Q: What chemical problem does this site on YwiB, a beta-barrel protein from Sporomusaceae, pose?

A: It combines an exposed strand, whose backbone offers hydrogen bonds, with neighbouring loops that mix greasy, aromatic and acidic side chains. A binder has to cover the nonpolar surface without leaving buried polar groups unpartnered. All structures and outcomes here come from computed interfaces, not from affinity measurements.

Q: The target sequence is: MALNGNTGINGVLITVTGCQRDADGVENIIELFTCGHSYMRNGVHYISYRETEVTGLEGATTLLKVYADYVILIRTGRVEQRQEFRTGKCCSSSYITPYGTMKMGVRTKYLTITRCVETDLVRGVDIEYELEIDGQWQSSNKLAVIVQGDKKNGH

The starting design, a 90-residue minibinder, is: GIRISIDETRGGASVSVRRSGSSEPTRYRLYVDTREDGDRFVIDLIAFLPDGSTVTLYAELEKDEASRRYFYFIVQQLVFALLREARRRR

Computed backbone of the complex, before any changes:
Amino acid sequence: MALNGNTGINGVLITVTGCQRDADGVENIIELFTCGHSYMRNGVHYISYRETEVTGLEGATTLLKVYADYVILIRTGRVEQRQEFRTGKCCSSSYITPYGTMKMGVRTKYLTITRCVETDLVRGVDIEYELEIDGQWQSSNKLAVIVQGDKKNGH
Amino acid sequence: GIRISIDETRGGASVSVRRSGSSEPTRYRLYVDTREDGDRFVIDLIAFLPDGSTVTLYAELEKDEASRRYFYFIVQQLVFALLREARRRR
């Protein structure tokens, strides 16, 4: 689907792809095509989008803060989380929900940030990491966030 | 494994499911409801198939430490299980 016409200055098309591979080698992929916002402030690139009820995250907004060599993922609303991704580092977070709190552990293996040469705006964030919940390994994960052009109203 | 694609750019959610290595997706509507009900957590899932039929999954969890700690992981695994069953019925 092509986006045409005038859009808001910070409106963008966002593709979020999460891949999980478990101990048996079974790979499951969730891909979300949505509209969101993208902007730069003081050298930090912010990418935001609303989570979908289809994945059980209704009422949450995800904000990515993209730094030169690390990323902070923040979820607010019905779910609260602050997760740092930094190559070669194990970072933990509390994943807070109305039902309870999970202790998430992330060991980031690779982090790739792709930027437009002319604007320095982030076009893509690719993160490969190992996921643990309460100290128990769950899966090998990949998260890819792709940011494309201005959102077109009405399509 | 399976791939779930959710498209919200066209004024609503469209969910496509395809088997790993397959190019033929099936479109579903997916309803996901999580709530508290008395002393239980409830997970209520419905996949609406193109032919108008449904595949459903209903689960209740005790409000114990394990259910709280693993809640959203459980929800995600149940969504995958629901969609695998919906795919199988084609």

How do they meet?

A: The binder's first strand pairs with target I29, E31 and F33, while its helix stretches from target N28 to Y99 and D134. Each mutant is compared with the parent, the best design so far, and every mutation is in the binder.

Q: What does E8->P do, in the loop after the first strand?

A: It underperforms in silico. E8 lies against target L32, pairs with the backbone of target F33 and hydrogen-bonds to target T52. The mutant cannot be placed reliably. Proline lacks both a backbone NH and a polar side chain, which probably undermines those bonds.

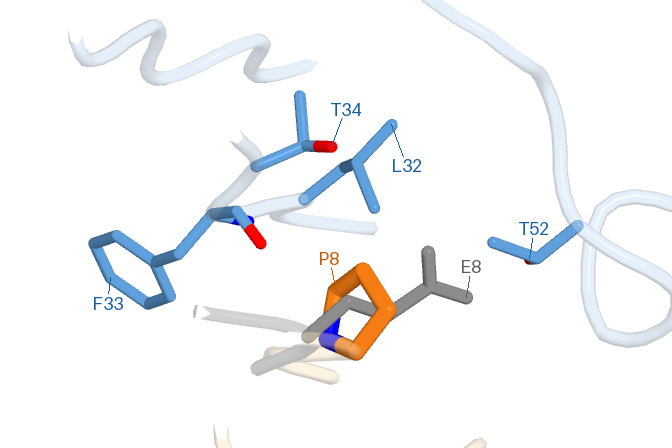
E8->P near target L32, F33 and T52, with the old side chain gray, the new one orange and target residues blue. These views use one predicted model apiece and draw its polar contacts as dashes; only those that persist from model to model count as bonds in the text.

Q: And D7->E, on the first strand?

A: The modelled interaction gets much weaker. D7 rests against target F33, and with glutamate no dependable binding mode emerges. The charge is unchanged, so the extra length may be responsible, though the contacts do not show how.

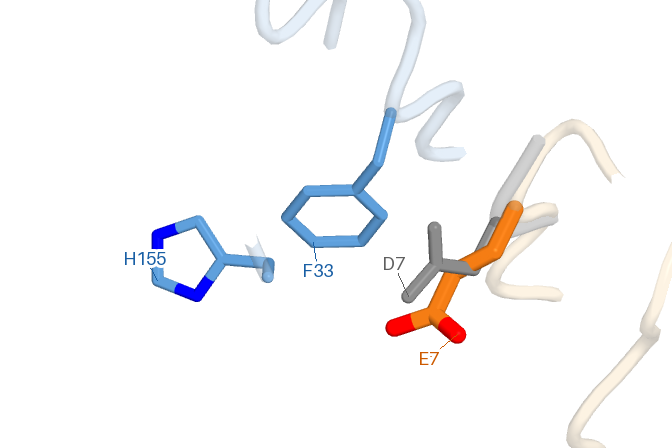
D7->E with target F33 and H155.

Q: What about G1->E, at the N-terminus, together with E8->L?

A: That is a large predicted loss. G1 only grazes target V26, E27 and N28, and the mutant's placement is uncertain. A new acid could repel target E27, and leucine cannot hydrogen-bond to target T52 through its side chain. Either could be responsible.

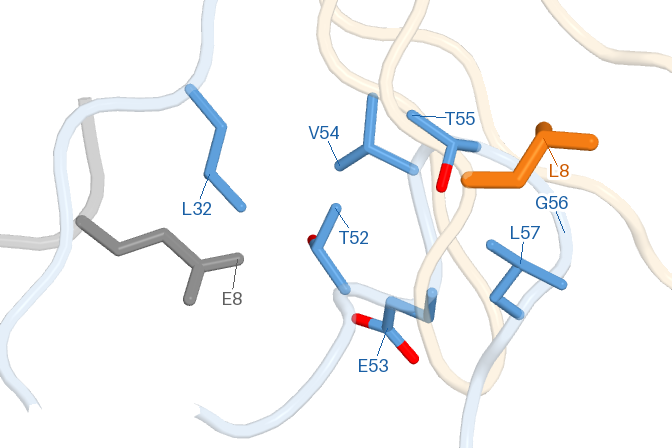
E8->L, laid onto the parent's pose, with target L32, T52 and V54.

Q: How does G1->S fare with R3->I, on the first strand?

A: This mutant comes out ahead in the prediction and becomes the parent. S1 hydrogen-bonds to target E27. I3 gives up arginine's salt bridge to target E31 but lies against both that residue and target I29, while binder R18 takes over the bridge. Binder I2 loses its backbone bonds. Isoleucine's liking for strands may help, but this pair cannot divide the credit.

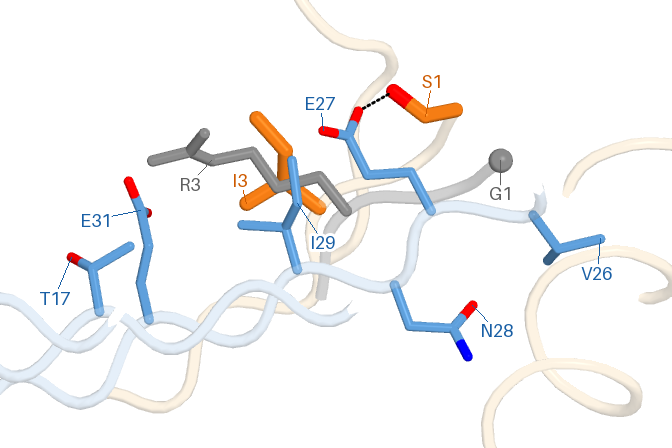
G1->S and R3->I with target E27, I29 and E31.

Q: What of I6->V and F41->I, both in strands, with E65->S in a loop?

A: They outperform the parent in silico, and all are carried forward. V6 keeps the backbone pairing and the contacts with target L32 and V54, though it falls short of target T52. I41 meets target Y99 as phenylalanine does, and position 65 has no steady partner either way. Smaller side chains may let the surfaces settle together, but no single mutation can be credited.

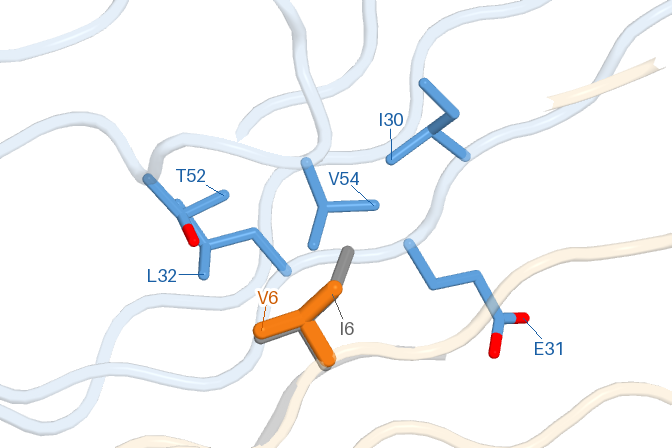
I6->V with target L32, T52 and V54.

Q: And I2->F, I3->R and L61->I, all in strands?

A: The mutant scores far below the parent. R3 regains its salt bridge to target E31, F2 merely brushes target I29, and position 61 stays clear of the target. Binder Q77 and R84 lose hydrogen bonds to target N28 and E27, suggesting that the helix shifts.

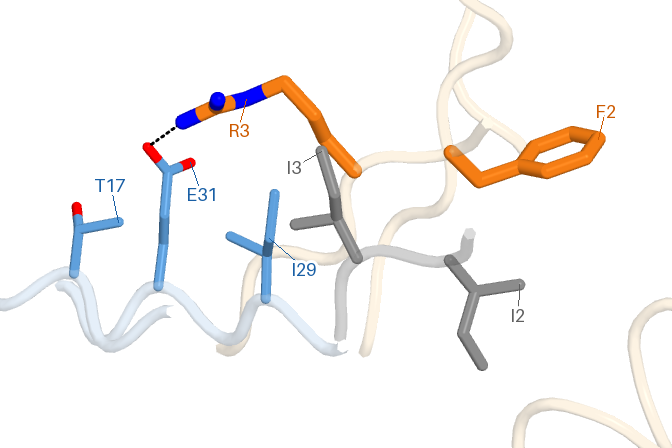
I3->R and I2->F with target T17, I29 and E31.

Q: What happens with Q76->K, in the helix?

A: It falls far behind in the prediction. Q76 fits against target I30 and T55, whereas the lysine mutant has no trustworthy placement. A positive charge is probably costly in this uncharged spot.

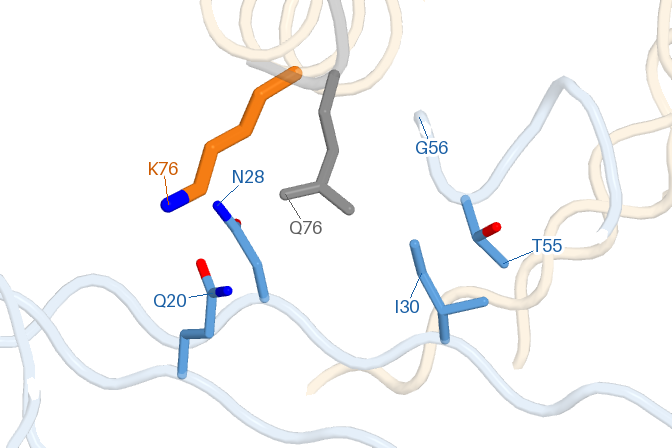
Q76->K, laid onto the parent's pose, with target Q20, I30 and T55.

Q: What about S1->L with the helix mutations R68->S and F73->Q?

A: The predicted loss is large. In the parent, S1 touches target E27, R68 target Y99 and F73 target Q138. The mutant's position is too uncertain to read contacts from. Removing an aromatic ring from the helix face is one possible cause among several.

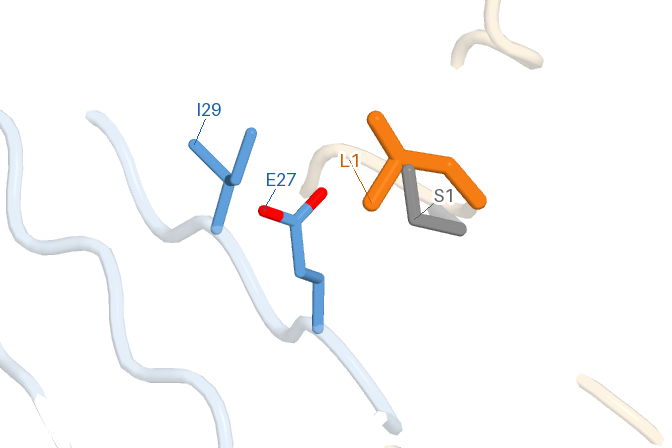
S1->L with target E27 and I29.

Q: And Y70->L, also in the helix?

A: It underperforms badly in silico. Y70 covers target M102 and I133 and hydrogen-bonds to target D134, and without it the complex is not predicted with confidence. Leucine is greasy but has neither the broad ring nor the hydroxyl, and this mixed patch probably uses both.

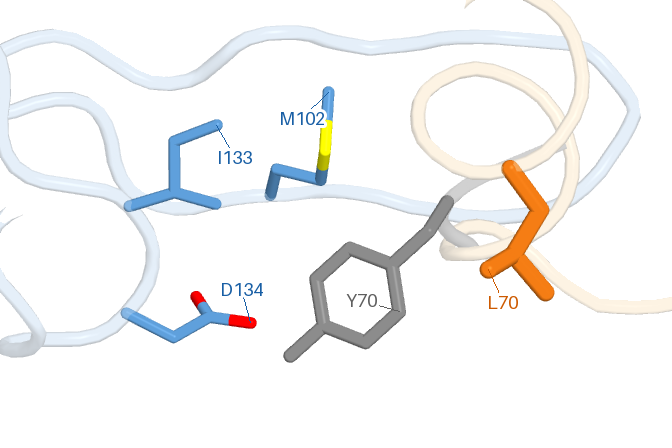
Y70->L, laid onto the parent's pose, with target M102, I133 and D134.

Q: How does R68->A do alone?

A: The modelled interaction gets stronger, making this the parent. Arginine leans on target Y99, which alanine hardly reaches. Binder E36 now hydrogen-bonds to that tyrosine, and binder F73 moves from target Q138 to target M102 and M104. Alanine favors helices and may make room for these adjustments.

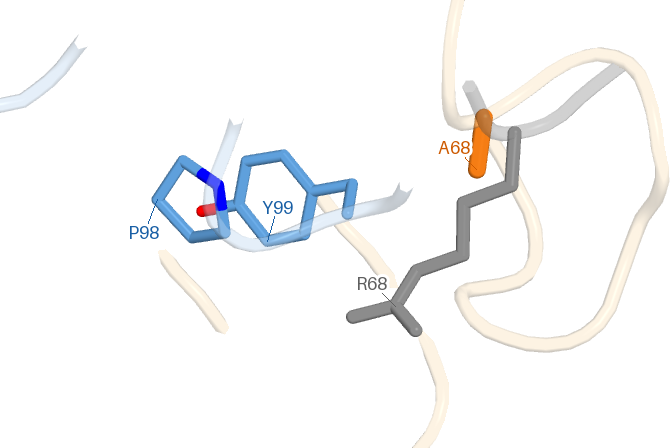
R68->A with target P98 and Y99.

Q: What does D7->H give?

A: A predicted loss. Histidine still touches target F33, but binder E8 loses its backbone bond to that residue and its contact with target L32, and binder T9 also slips off target F33. As with glutamate, a larger side chain seems to disturb the end of the paired strand.

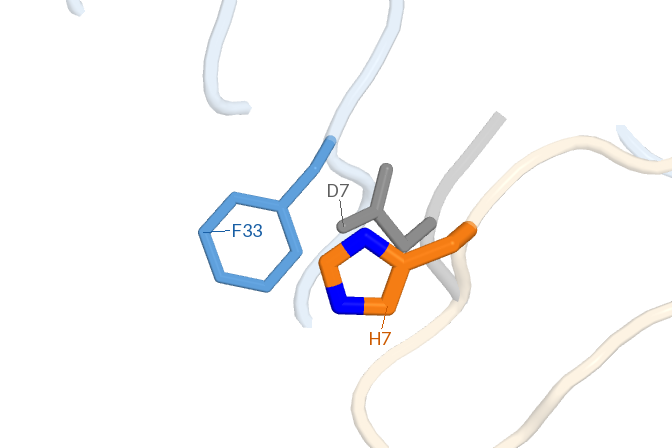
D7->H with target F33.

Q: What about A68->G, F71->M and F80->W together in the helix?

A: They come out far behind in the prediction, with no reliable arrangement of the complex. In the parent, A68 skims target Y99, F71 presses against it, and F80 covers target N28, I29 and I30. Glycine could loosen the helix, methionine removes a ring, and tryptophan may be too large, but their effects cannot be separated.

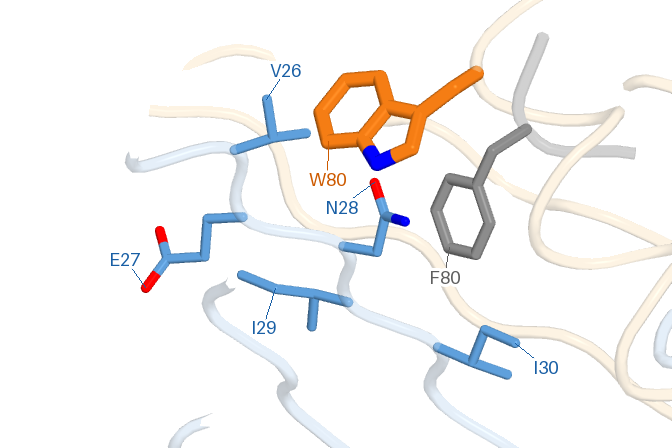
F80->W, laid onto the parent's pose, with target N28, I29 and I30.

Q: And R69->I, in the helix?

A: It scores below the parent. R69 runs along target G100, T101 and M102 and forms a salt bridge with target D134. Isoleucine retains target G100 and M102 but loses the rest, so the site appears to reward arginine's reach and charge.

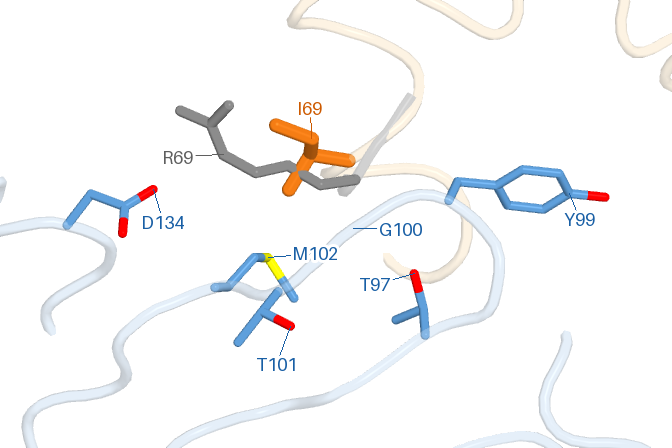
R69->I with target G100, T101, M102 and D134.

Q: How does E8->Q fare?

A: It is a predicted gain and is carried forward. Glutamine keeps the backbone pairing with target F33, the contact with target L32 and a hydrogen bond to target T34. It also nestles against that threonine and trades the bond to target T52 for one to the backbone of target R50. Unlike glutamate, its amide can donate hydrogen bonds, and it brings no charge near target E51, which plausibly explains the gain.

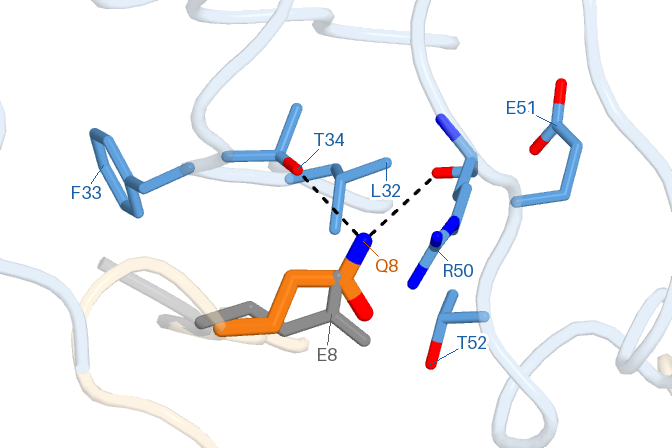
E8->Q with target L32, T34, R50 and T52.

Q: What does I3->R do by itself?

A: The modelled interaction becomes far weaker. Arginine keeps touching target I29 and forms a salt bridge with target E31, but binder R18 loses its own bridge there, and binder Q77 its bond to target N28. The new bridge apparently just replaces another, while isoleucine's close fit is lost. This supports a role for position 3 in the earlier combinations.

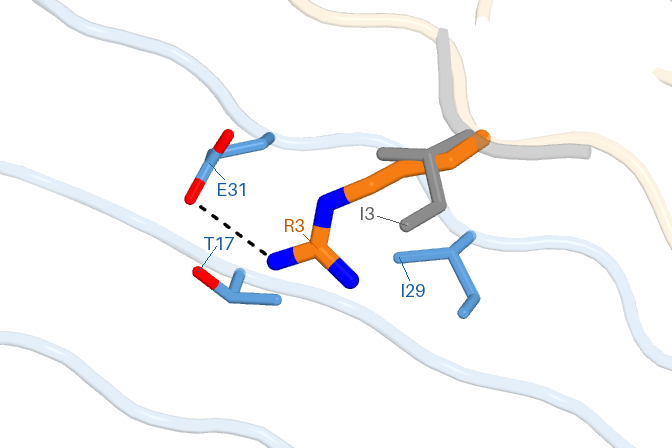
I3->R with target T17, I29 and E31.

Q: And R69->I, now that the parent carries Q8?

A: Again it underperforms in silico. The salt bridge to target D134 and the contact with target T101 disappear, and binder V79 also leaves target V54. The preference for arginine holds in both backgrounds.

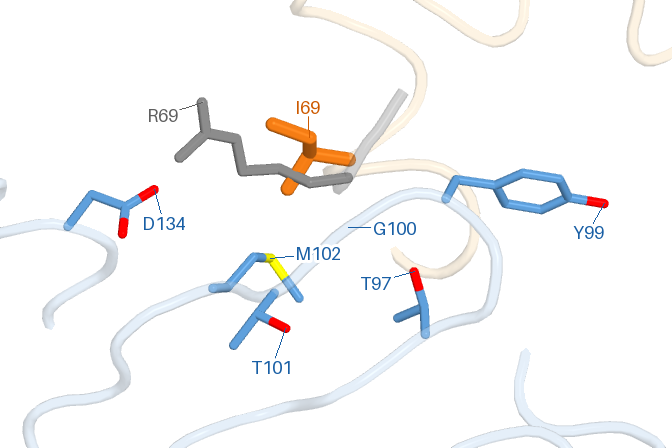
R69->I with target G100, T101, M102 and D134.

Q: What about S5->I, on the first strand?

A: The prediction is about level, so the parent stays. Serine's hydrogen bond to target E31 gives way to a nonpolar contact with target F33. The two seem to be worth roughly the same.

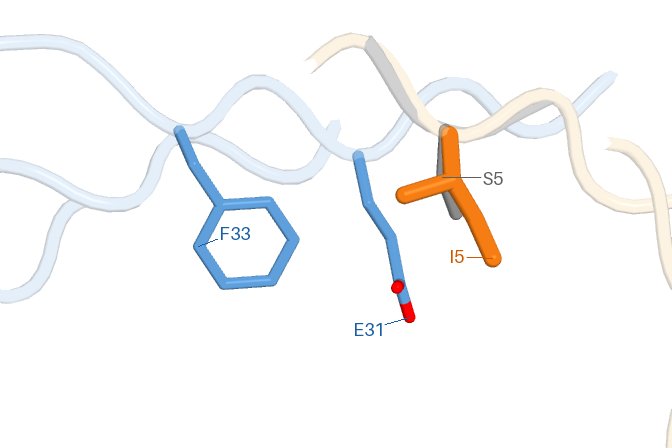
S5->I with target E31 and F33.

Q: And S5->I with V75->I, in the helix?

A: Predicted binding is essentially unchanged, and neither is kept. I5 makes the same exchange, while I75 adds target T55 to valine's contact with target G56. Binder V6 and F73 lose touch with target T52 and Q138, perhaps offsetting the addition.

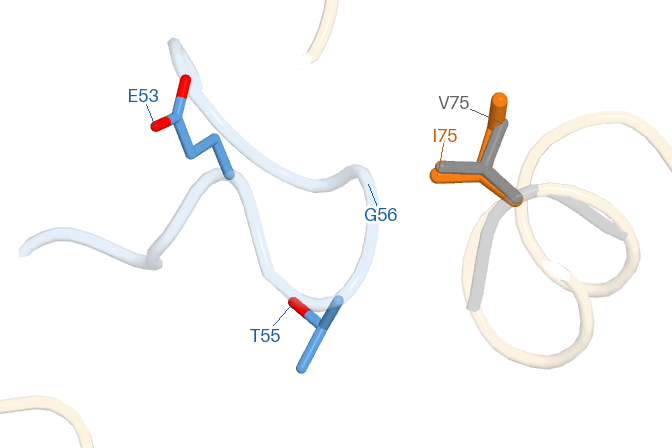
V75->I with target E53, T55 and G56.

Q: Which design is best overall?

A: The one carrying G1->S, R3->I, I6->V, E8->Q, F41->I, E65->S and R68->A. It comes out far ahead of the start in the prediction, with a confidently modelled interface.

Its sequence is: SIIISVDQTRGGASVSVRRSGSSEPTRYRLYVDTREDGDRIVIDLIAFLPDGSTVTLYAELEKDSASARYFYFIVQQLVFALLREARRRR

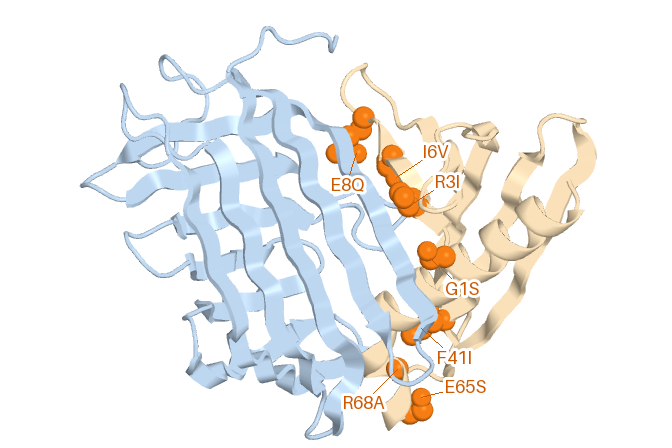
The final complex, with the target pale blue, the binder pale orange and side chains that differ from the start as orange spheres.

Q: So what does this target want from a binder?

A: The predictions favor a strand paired with target I29, E31 and F33 through the backbones of binder positions 4, 6 and 8. Along it they prefer isoleucine to arginine at 3, leaving target E31 to binder R18, along with a short aspartate at 7 and a neutral amide at 8. Position 5 accepts serine or isoleucine.

In the helix, they favor a small alanine at 68 beside target Y99, arginine at 69 for target D134, tyrosine at 70 over target M102 and I133, and uncharged glutamine at 76 against target I30. Binder F71, Y72, F73 and F80 supply aromatic cover in the model, though none is tested alone.

The predictions disfavor proline at 8, larger side chains at 7, lysine at 76, and purely greasy replacements at 69 or 70. An added salt bridge or contact is no guarantee of a predicted gain when neighbouring residues lose theirs.